# Designing a minibinder against an FMN-binding domain

The site on this FMN-binding domain-containing protein, from a bioreactor metagenome, asks a binder to match several kinds of chemistry at once. A small hydrophobic patch lies among charged helical residues, flanked by hydroxyl groups, exposed backbone and an acidic tail. Any polar group that the binder covers needs a partner to replace the water it loses.

Target sequence: MVEKNFDTRGWKTEFSITVVDGKITESAYENVNEAGAKKSEDADYQARMVEKAGVGPADYFPALNNQLVEKQDPEAVEVVTGATGSSDTFKKYAPMLVEAAEAGDTTTIEIDNVVEEE

Starting binder, 77 residues: QSFEKFKAELLDLMATFGMEPSEEEFRFVASQMRNVESGNASKEFKRKMRRFLDKDQQEVFVANAKKSFEEMEAALQ

Predicted structure:
Amino acid sequence: MVEKNFDTRGWKTEFSITVVDGKITESAYENVNEAGAKKSEDADYQARMVEKAGVGPADYFPALNNQLVEKQDPEAVEVVTGATGSSDTFKKYAPMLVEAAEAGDTTTIEIDNVVEEE
Amino acid sequence: QSFEKFKAELLDLMATFGMEPSEEEFRFVASQMRNVESGNASKEFKRKMRRFLDKDQQEVFVANAKKSFEEMEAALQ
């Protein structure tokens, strides 16, 4: 799954799951910029978020991904405190990936996401 | 004293996220914090902040600014 449009800060969601024998074995929710760099690996972004929130994308992206693998049910994934925006997007997209996997469809889902401008 | 503490904390928060606000932008953000107790940032505030903050950063910004504002109000009692 890939969003078409970068947000106003230059990030967009890329999200994939791996299913083996009817079980989700991997969940990879991420934000990427135009250069293909991952938000969870942006040390400056992480440091700024940790300073003011105690958590950043290197913490809350794995927390969301681990929940899906552990719980196997995208509806059971809980919002990560301090990361409601990413949690809501995760919970919105995860059911779509599960439905595609149940249908045996491995084609990339493109999301024409709406980016609100100032 | 409590207003000056709030002002210093808000300016630090803005600087942390790479913002260099004018005095007018500071006053606008500060005025919005008076109304945030209901849990709703105005549409105008959200629109202006999108240039500086993505959705996750805006959540963190509002939470910190609200906390600072509430501490200022409590100190005025």
């Amino acid at each position: 799954m890939v969003e078409k449009n970068f947000d106003t800060r230059g990030w967009k969601t890329e999200f994939s799951i791996t299913v083996v024998d009817g079980k989700i074995t991997e969940s990879a929710y991420e934000n990427v910029n135009e250069a293909g760099a991952k938000k969870s690996e942006d040390a400056d972004y992480q440091a700024r978020m940790v300073e003011k929130a105690g958590v950043g994308p290197a913490d809350y992206f794995p927390a969301l991904n681990n929940q899906l693998v552990e719980k196997q049910d995208p509806e059971a994934v809980e919002v990560v405190t301090g990361a409601t925006g990413s949690s809501d997007t995760f919970k919105k997209y995860a059911p779509m990936l599960v439905e595609a996997a149940e249908a045996g469809d491995t084609t990339t889902i493109e999301i024409d996401n709406v980016v609100e401008e100032e | 004293q409590s207003f000056e503490k709030f002002k210093a904390e808000l300016l630090d928060l803005m600087a942390t996220f790479g913002m260099e606000p004018s005095e007018e932008e500071f006053r606008f953000v500060a005025s919005q914090m008076r109304n945030v107790e209901s849990g709703n940032a105005s549409k105008e505030f959200k629109r202006k902040m999108r240039r500086f903050l993505d959705k996750d950063q805006q959540e963190v910004f509002v939470a910190n600014a609200k906390k600072s504002f509430e501490e200022m109000e409590a100190a005025l009692q």

All structures and effects on binding here are computed, so they are plausible estimates and not measurements.

In the starting model, binder L13, T16 and F17 (helix 1) and V60 (helix 4) cover the patch around target R48, M49 and K52. Binder R47, R50 and R51 (helix 3) meet the acidic tail, while binder D54, D56 and E59 form hydrogen bonds with target Y45, Y60 and T84, respectively. Each trial changes the parent, meaning the best design so far, and is compared with it. Changes always name binder residues.

## Trial 1: T16E/D56H

T16E/D56H appears highly detrimental to predicted binding. In the parent, binder T16 rests against target R48 and K52, and binder D56 hydrogen-bonds to target Y60 and S86. The variant cannot be placed reliably on the target. Histidine may fit poorly between those hydroxyls, but either change could be responsible.

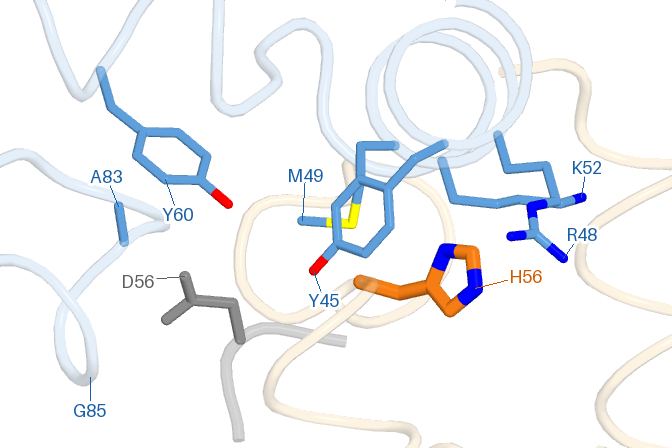
D56H overlaid on the parent's pose, with the old side chain gray, the new one orange and target residues, including Y45, M49 and Y60, blue. Throughout, dashed lines are the polar contacts of just the one model drawn; the discussion ignores those that don't recur across predictions.

## Trial 2: D56L/V60F

With D56L/V60F, the modelled complex seems far more loosely bound. Leucine cannot make the side-chain hydrogen bonds of binder D56, and phenylalanine may overfill the space that binder V60 occupies against target M49, K52 and A53. Both explanations are inferences, since no dependable bound arrangement emerges.

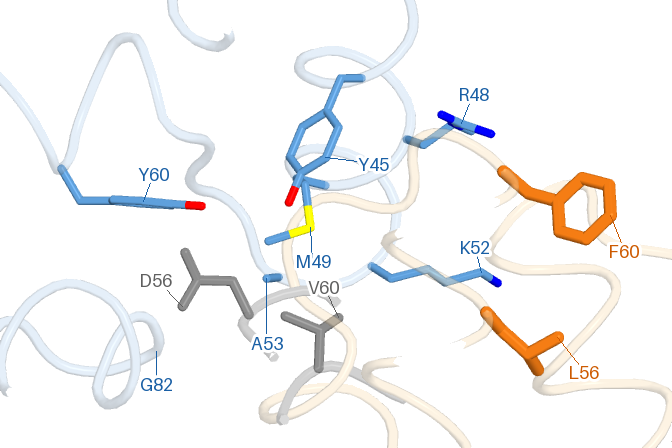
D56L/V60F overlaid on the parent's pose, near target M49, K52, A53 and Y60.

## Trial 3: R51K

Introducing R51K into the binder keeps its predicted affinity about the same. Lysine retains the backbone hydrogen bond to target R9 but loses arginine's contact and salt bridge with target E118. Binder K55 gains hydrogen bonds to target T89 and the backbone of target G85, which may compensate. The change is not carried forward.

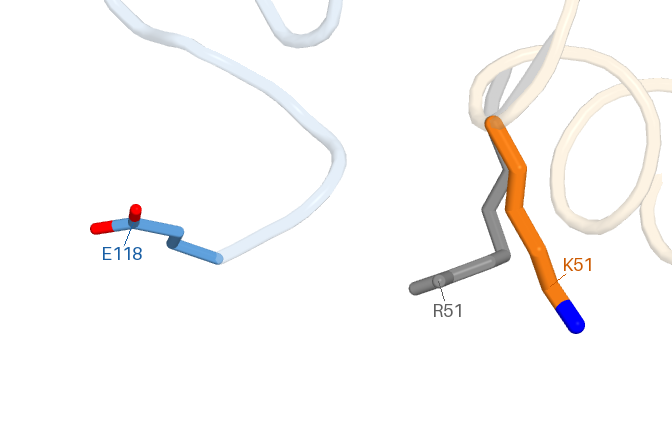
R51K beside target E118.

## Trial 4: F52Y/D54K

In the F52Y/D54K variant, the predicted interaction is greatly weakened. In the parent, binder F52 bonds through its backbone to target R9, while binder D54, in a loop, forms a salt bridge with target K39 and a hydrogen bond with target Y45. The variant's placement is uncertain. Lysine could be repelled by target K39 and R9, though the tyrosine may also contribute.

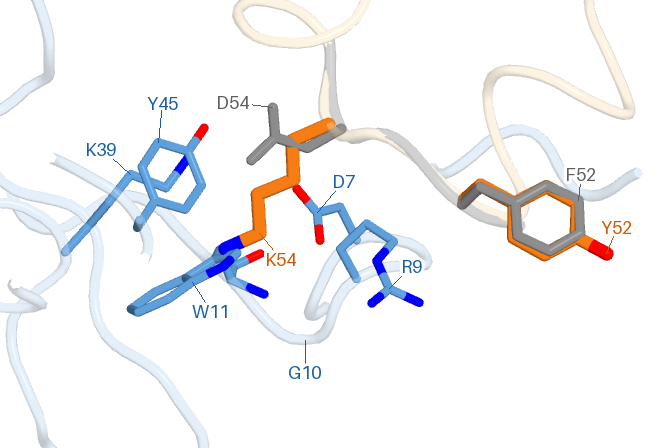
F52Y/D54K overlaid on the parent's pose, near target D7, R9, K39 and Y45.

## Trial 5: F17L/D54H

F17L/D54H is likely a major setback for predicted binding. Binder F17 lies against target R48, M49 and K52, and leucine offers less surface to cover them. Histidine removes the negative charge that pairs binder D54 with target K39. Either loss could explain why the variant finds no convincing position.

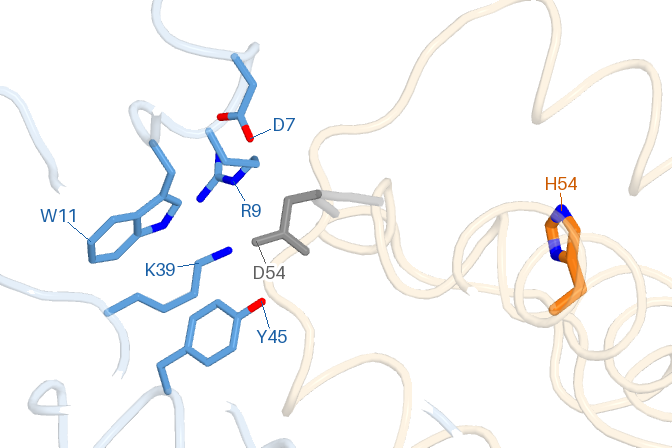
D54H overlaid on the parent's pose, near target R9, K39 and Y45.

## Trial 6: F17M/Q57A/E59M/V60I

F17M/Q57A/E59M/V60I appears very harmful to computed binding. Binder F17, Q57 and V60 all touch target M49 in the parent, so its surroundings are reshaped together. Methionine also lacks the carboxylate with which binder E59 bonds to target T84. The new contacts cannot be trusted, and no single change can be blamed.

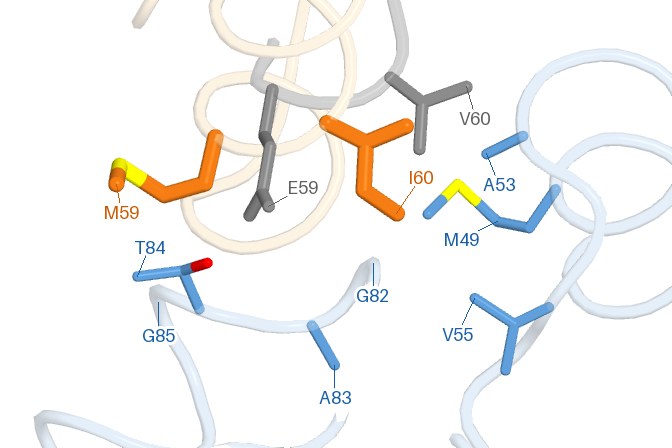
E59M and V60I near target M49, A53, A83 and T84.

## Trial 7: Q57W

With Q57W, the modelled complex seems more loosely bound. Tryptophan keeps glutamine's contacts with target Y45 and M49 and also reaches target R9. However, binder R51 and F52 lose their backbone hydrogen bonds to that arginine, and binder F17 loses touch with target M49. The bulky ring apparently gains its contact at its neighbours' expense.

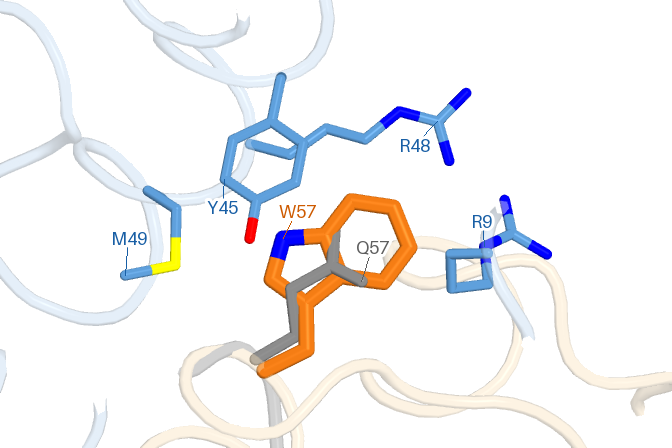
Q57W among target R9, Y45, R48 and M49.

## Trial 8: Q57R

Introducing Q57R leaves predicted affinity roughly unchanged. Arginine still lies against target Y45 and M49 and adds a hydrogen bond to that tyrosine's backbone, and binder D54 is no longer close to the like charge of target D7. In exchange, binder F52 loses its bond to target R9, and binder N64 its packing against target K52. These effects may cancel, and the parent stays.

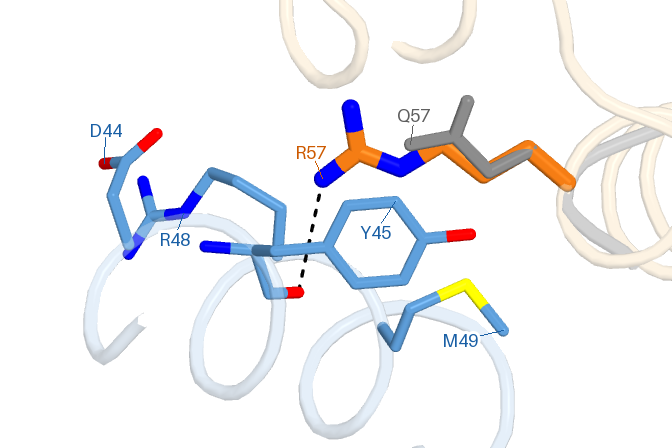
Q57R among target D44, Y45, R48 and M49.

## Trial 9: R47H/R50N/D56F/Q57F

In the R47H/R50N/D56F/Q57F variant, the computed interaction is much weaker. In the parent, binder R47 touches target E118 and binder R50 forms a salt bridge with target E116. The changes remove positive charge facing this tail and replace polar binder D56 and Q57 with nonpolar rings. No reliable complex results, and the causes cannot be separated.

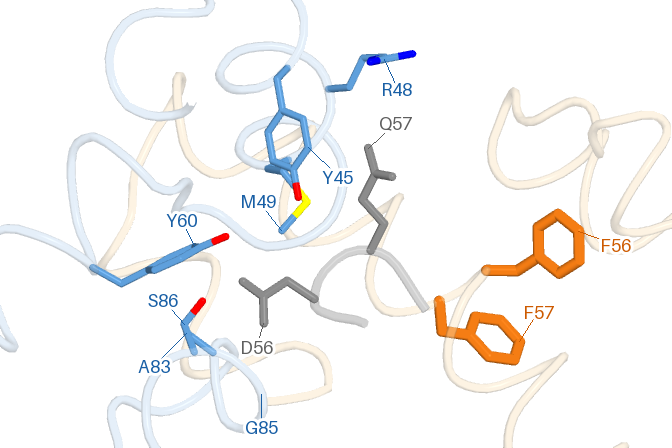
D56F and Q57F overlaid on the parent's pose, near target Y45, M49, Y60 and S86.

## Trial 10: F17L/R50L/D56V/E59A

F17L/R50L/D56V/E59A is predicted to be a large setback. Aliphatic side chains cannot reproduce the polar links from binder R50 to target E116, binder D56 to target Y60 and S86, or binder E59 to target T84. The ring of binder F17 goes too. The variant has no well-defined position, plausibly because so many orienting interactions are removed.

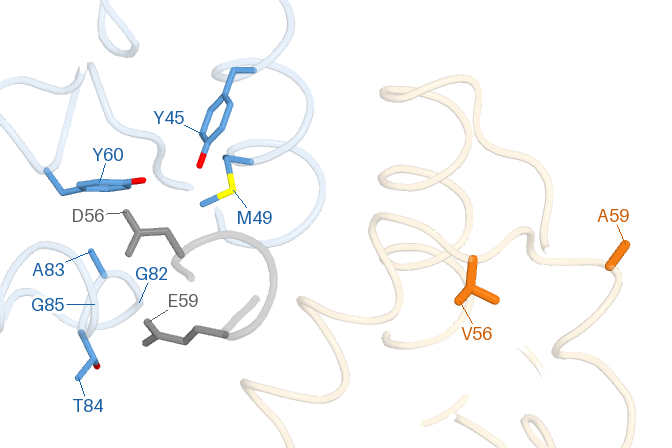
D56V and E59A overlaid on the parent's pose, near target Y60, A83 and T84.

## Trial 11: F3L/N64E/E70R/E73A

F3L/N64E/E70R/E73A appears inconsequential for predicted binding. Of these positions, only binder N64 steadily contacts the target, lying against target K52 and bonding to its backbone. Glutamate merely grazes that lysine despite their opposite charges. Binder T16 shifts from target R48 to E51, and binder D12 is no longer near the like charge of target E51. The asparagine's bond seems dispensable in this combination, but the changes are not kept.

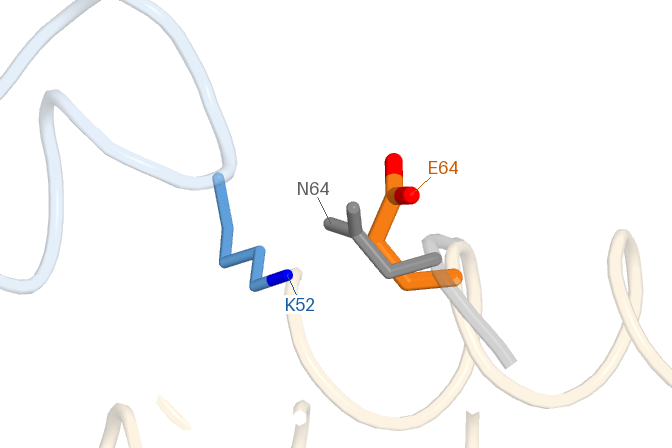
N64E beside target K52.

## Trial 12: E4L/Q32E

With E4L/Q32E, the modelled complex seems more tightly bound. Binder positions 4 (helix 1) and 32 (helix 2) have no lasting contact with the target before or after, so contacts do not explain the gain. An effect on the binder's own fold is possible. Both changes are carried forward in the new parent.

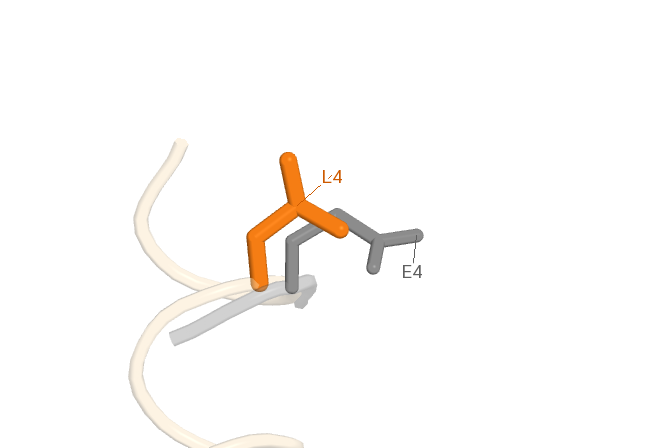
E4L, with no target residue close enough to draw.

## Trial 13: D56L/V60A

Introducing D56L/V60A sharply lowers predicted affinity. Leucine again removes the carboxylate facing target Y60 and S86, while alanine offers less surface than valine to target M49, K52 and A53. The binding geometry is unresolved. D56L fares badly alongside both a larger and a smaller residue at binder position 60, which casts suspicion on it without isolating it.

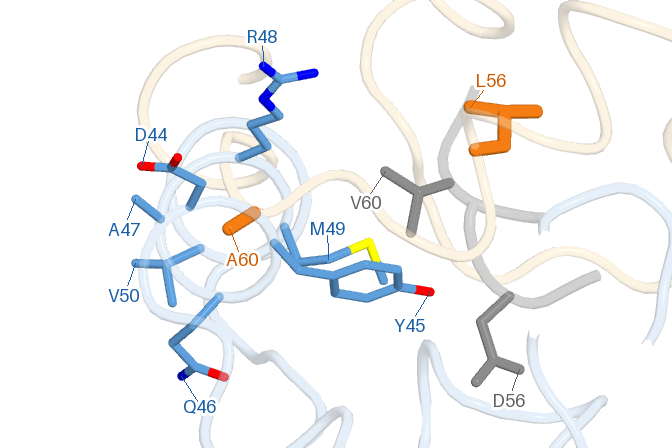
D56L/V60A overlaid on the parent's pose, near target Y45, R48 and M49.

## Trial 14: D56Y

In the D56Y variant, the predicted interaction is severely weakened. The parent's aspartate bonds to the hydroxyls of target Y60 and S86 and to that serine's backbone, and replacing it alone leaves no trustworthy bound structure. A compact, charged acceptor probably suits this spot, which is consistent with the histidine, leucine, phenylalanine and valine variants too.

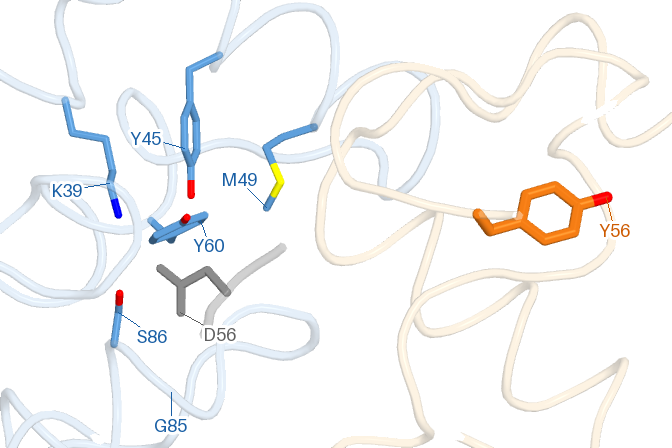
D56Y overlaid on the parent's pose, near target Y45, Y60, G85 and S86.

## Trial 15: F17E/R51K/E59L/N64Q

F17E/R51K/E59L/N64Q is likely a serious setback for computed binding. Glutamate puts a charge where binder F17 covers target M49, and leucine cannot replace the bonds from binder E59 to target T84 and G85. The variant cannot be positioned with any certainty. Earlier trials tolerate changes at binder R51 and N64, which bond to target R9 and K52, so F17E and E59L are the likelier causes.

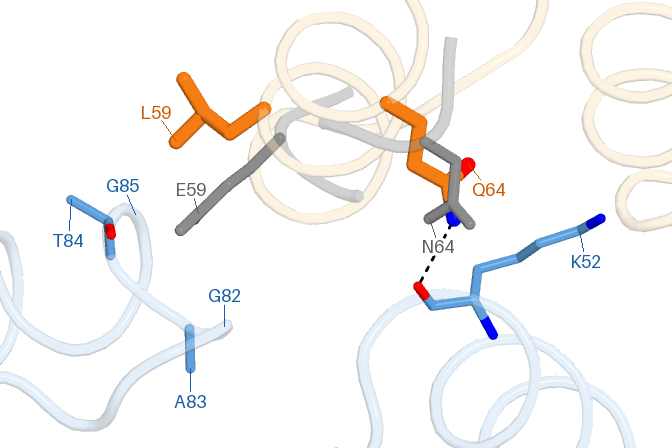
E59L and N64Q near target K52, A83, T84 and G85.

## Trial 16: F6L/F26I/S38K/K48W

F6L/F26I/S38K/K48W appears beneficial to predicted binding. None of these residues in helices 1 to 3, old or new, consistently touches the target. Elsewhere, binder T16 gains contact with target E51, and binder F17 trades contact with target K52 for a backbone hydrogen bond to target R48. Repacking within the binder may adjust how helix 1 sits. All four changes enter the parent, with their individual effects unknown.

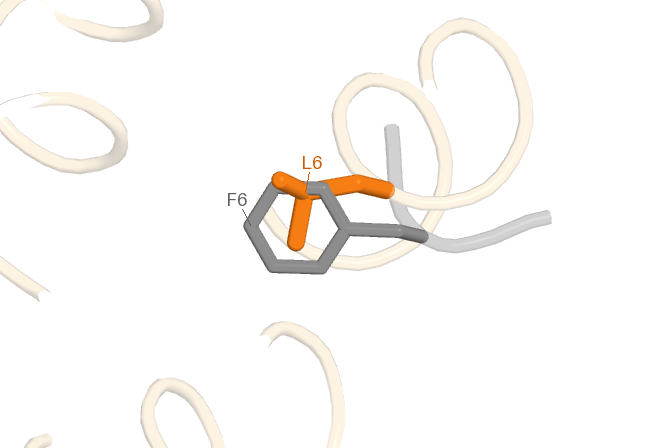
F6L, with no target residue near enough to show.

## Trial 17: G18K/R47N/R51L/V60A

With G18K/R47N/R51L/V60A, the modelled complex seems much more loosely bound. Where binder G18 only brushes target R48, lysine presses a like charge against it. Binder positions 47 and 51 lose contact with target E118, although leucine keeps the backbone bond to target R9, and binder R50 loses its salt bridge to target E116. Alanine at binder position 60 reaches target M49 but no longer K52 or A53.

The contacts gained in trial 16 also disappear. New ones, from binder F17 to target K52 and binder K43 to target E118, apparently cannot offset the repulsion and the losses.

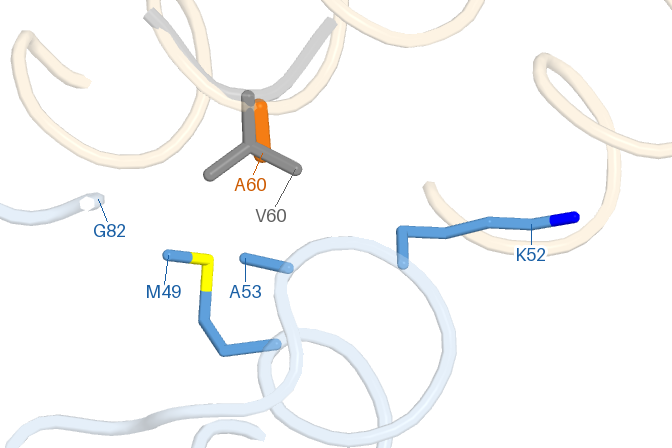
V60A near target M49, K52, A53 and G82.

## Trial 18: Q1S

Introducing Q1S into the binder raises its predicted affinity. Neither glutamine nor serine at the binder's N-terminus makes a persistent contact with the target, so the interface offers no explanation. The change is kept.

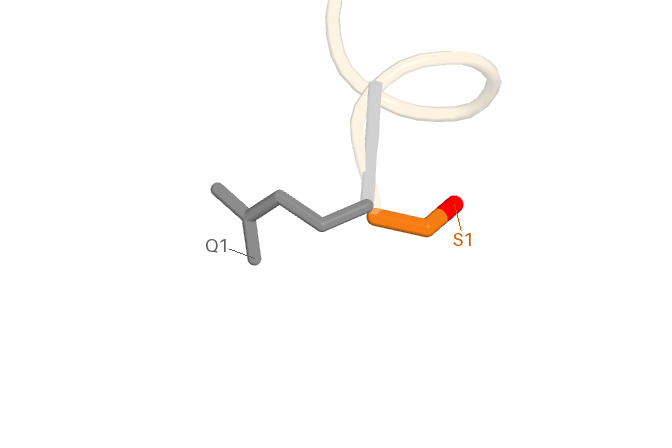
Q1S, with no target residue within drawing range.

## Final design: Q1S/E4L/F6L/F26I/Q32E/S38K/K48W

The best design overall is the variant from trial 18, which also carries the changes from trials 12 and 16. It is predicted to bind far better than the start, and its interface is modelled with confidence. Every retained change lies outside the set of residues that steadily touch the target.

Final sequence: SSFLKLKAELLDLMATFGMEPSEEEIRFVASEMRNVEKGNASKEFKRWMRRFLDKDQQEVFVANAKKSFEEMEAALQ

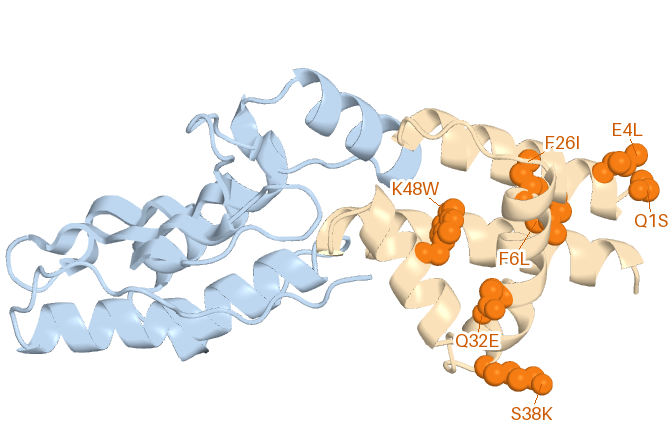
The whole final complex, with the target pale blue, the binder pale orange and side chains that differ from the start as orange spheres.

## What this target wants from a binder

The predictions most clearly favor aspartate at binder position 56, where it bonds to target Y60 and S86. They also favor acidic side chains on either side: binder D54 for target K39 and Y45, and binder E59 for target T84. Around target M49 they favor hydrophobic cover, with an aromatic ring at binder position 17 and a compact valine at 60. Toward the acidic tail they favor positive residues such as binder R47 and R50. Apart from position 56, these preferences rest on combined changes and are less certain.

There is some latitude at binder position 51, whose backbone bond to target R9 survives a change to lysine, and at 64, which tolerates glutamate in one combination. Binder position 57 accepts flexible glutamine or arginine but fares worse with tryptophan.

The predictions argue against removing the central carboxylates, resizing or charging the hydrophobic contacts, and placing lysine beside target K39 or R48. They favor preserving this interface chemistry while varying the supporting scaffold, where all the computed gains arise.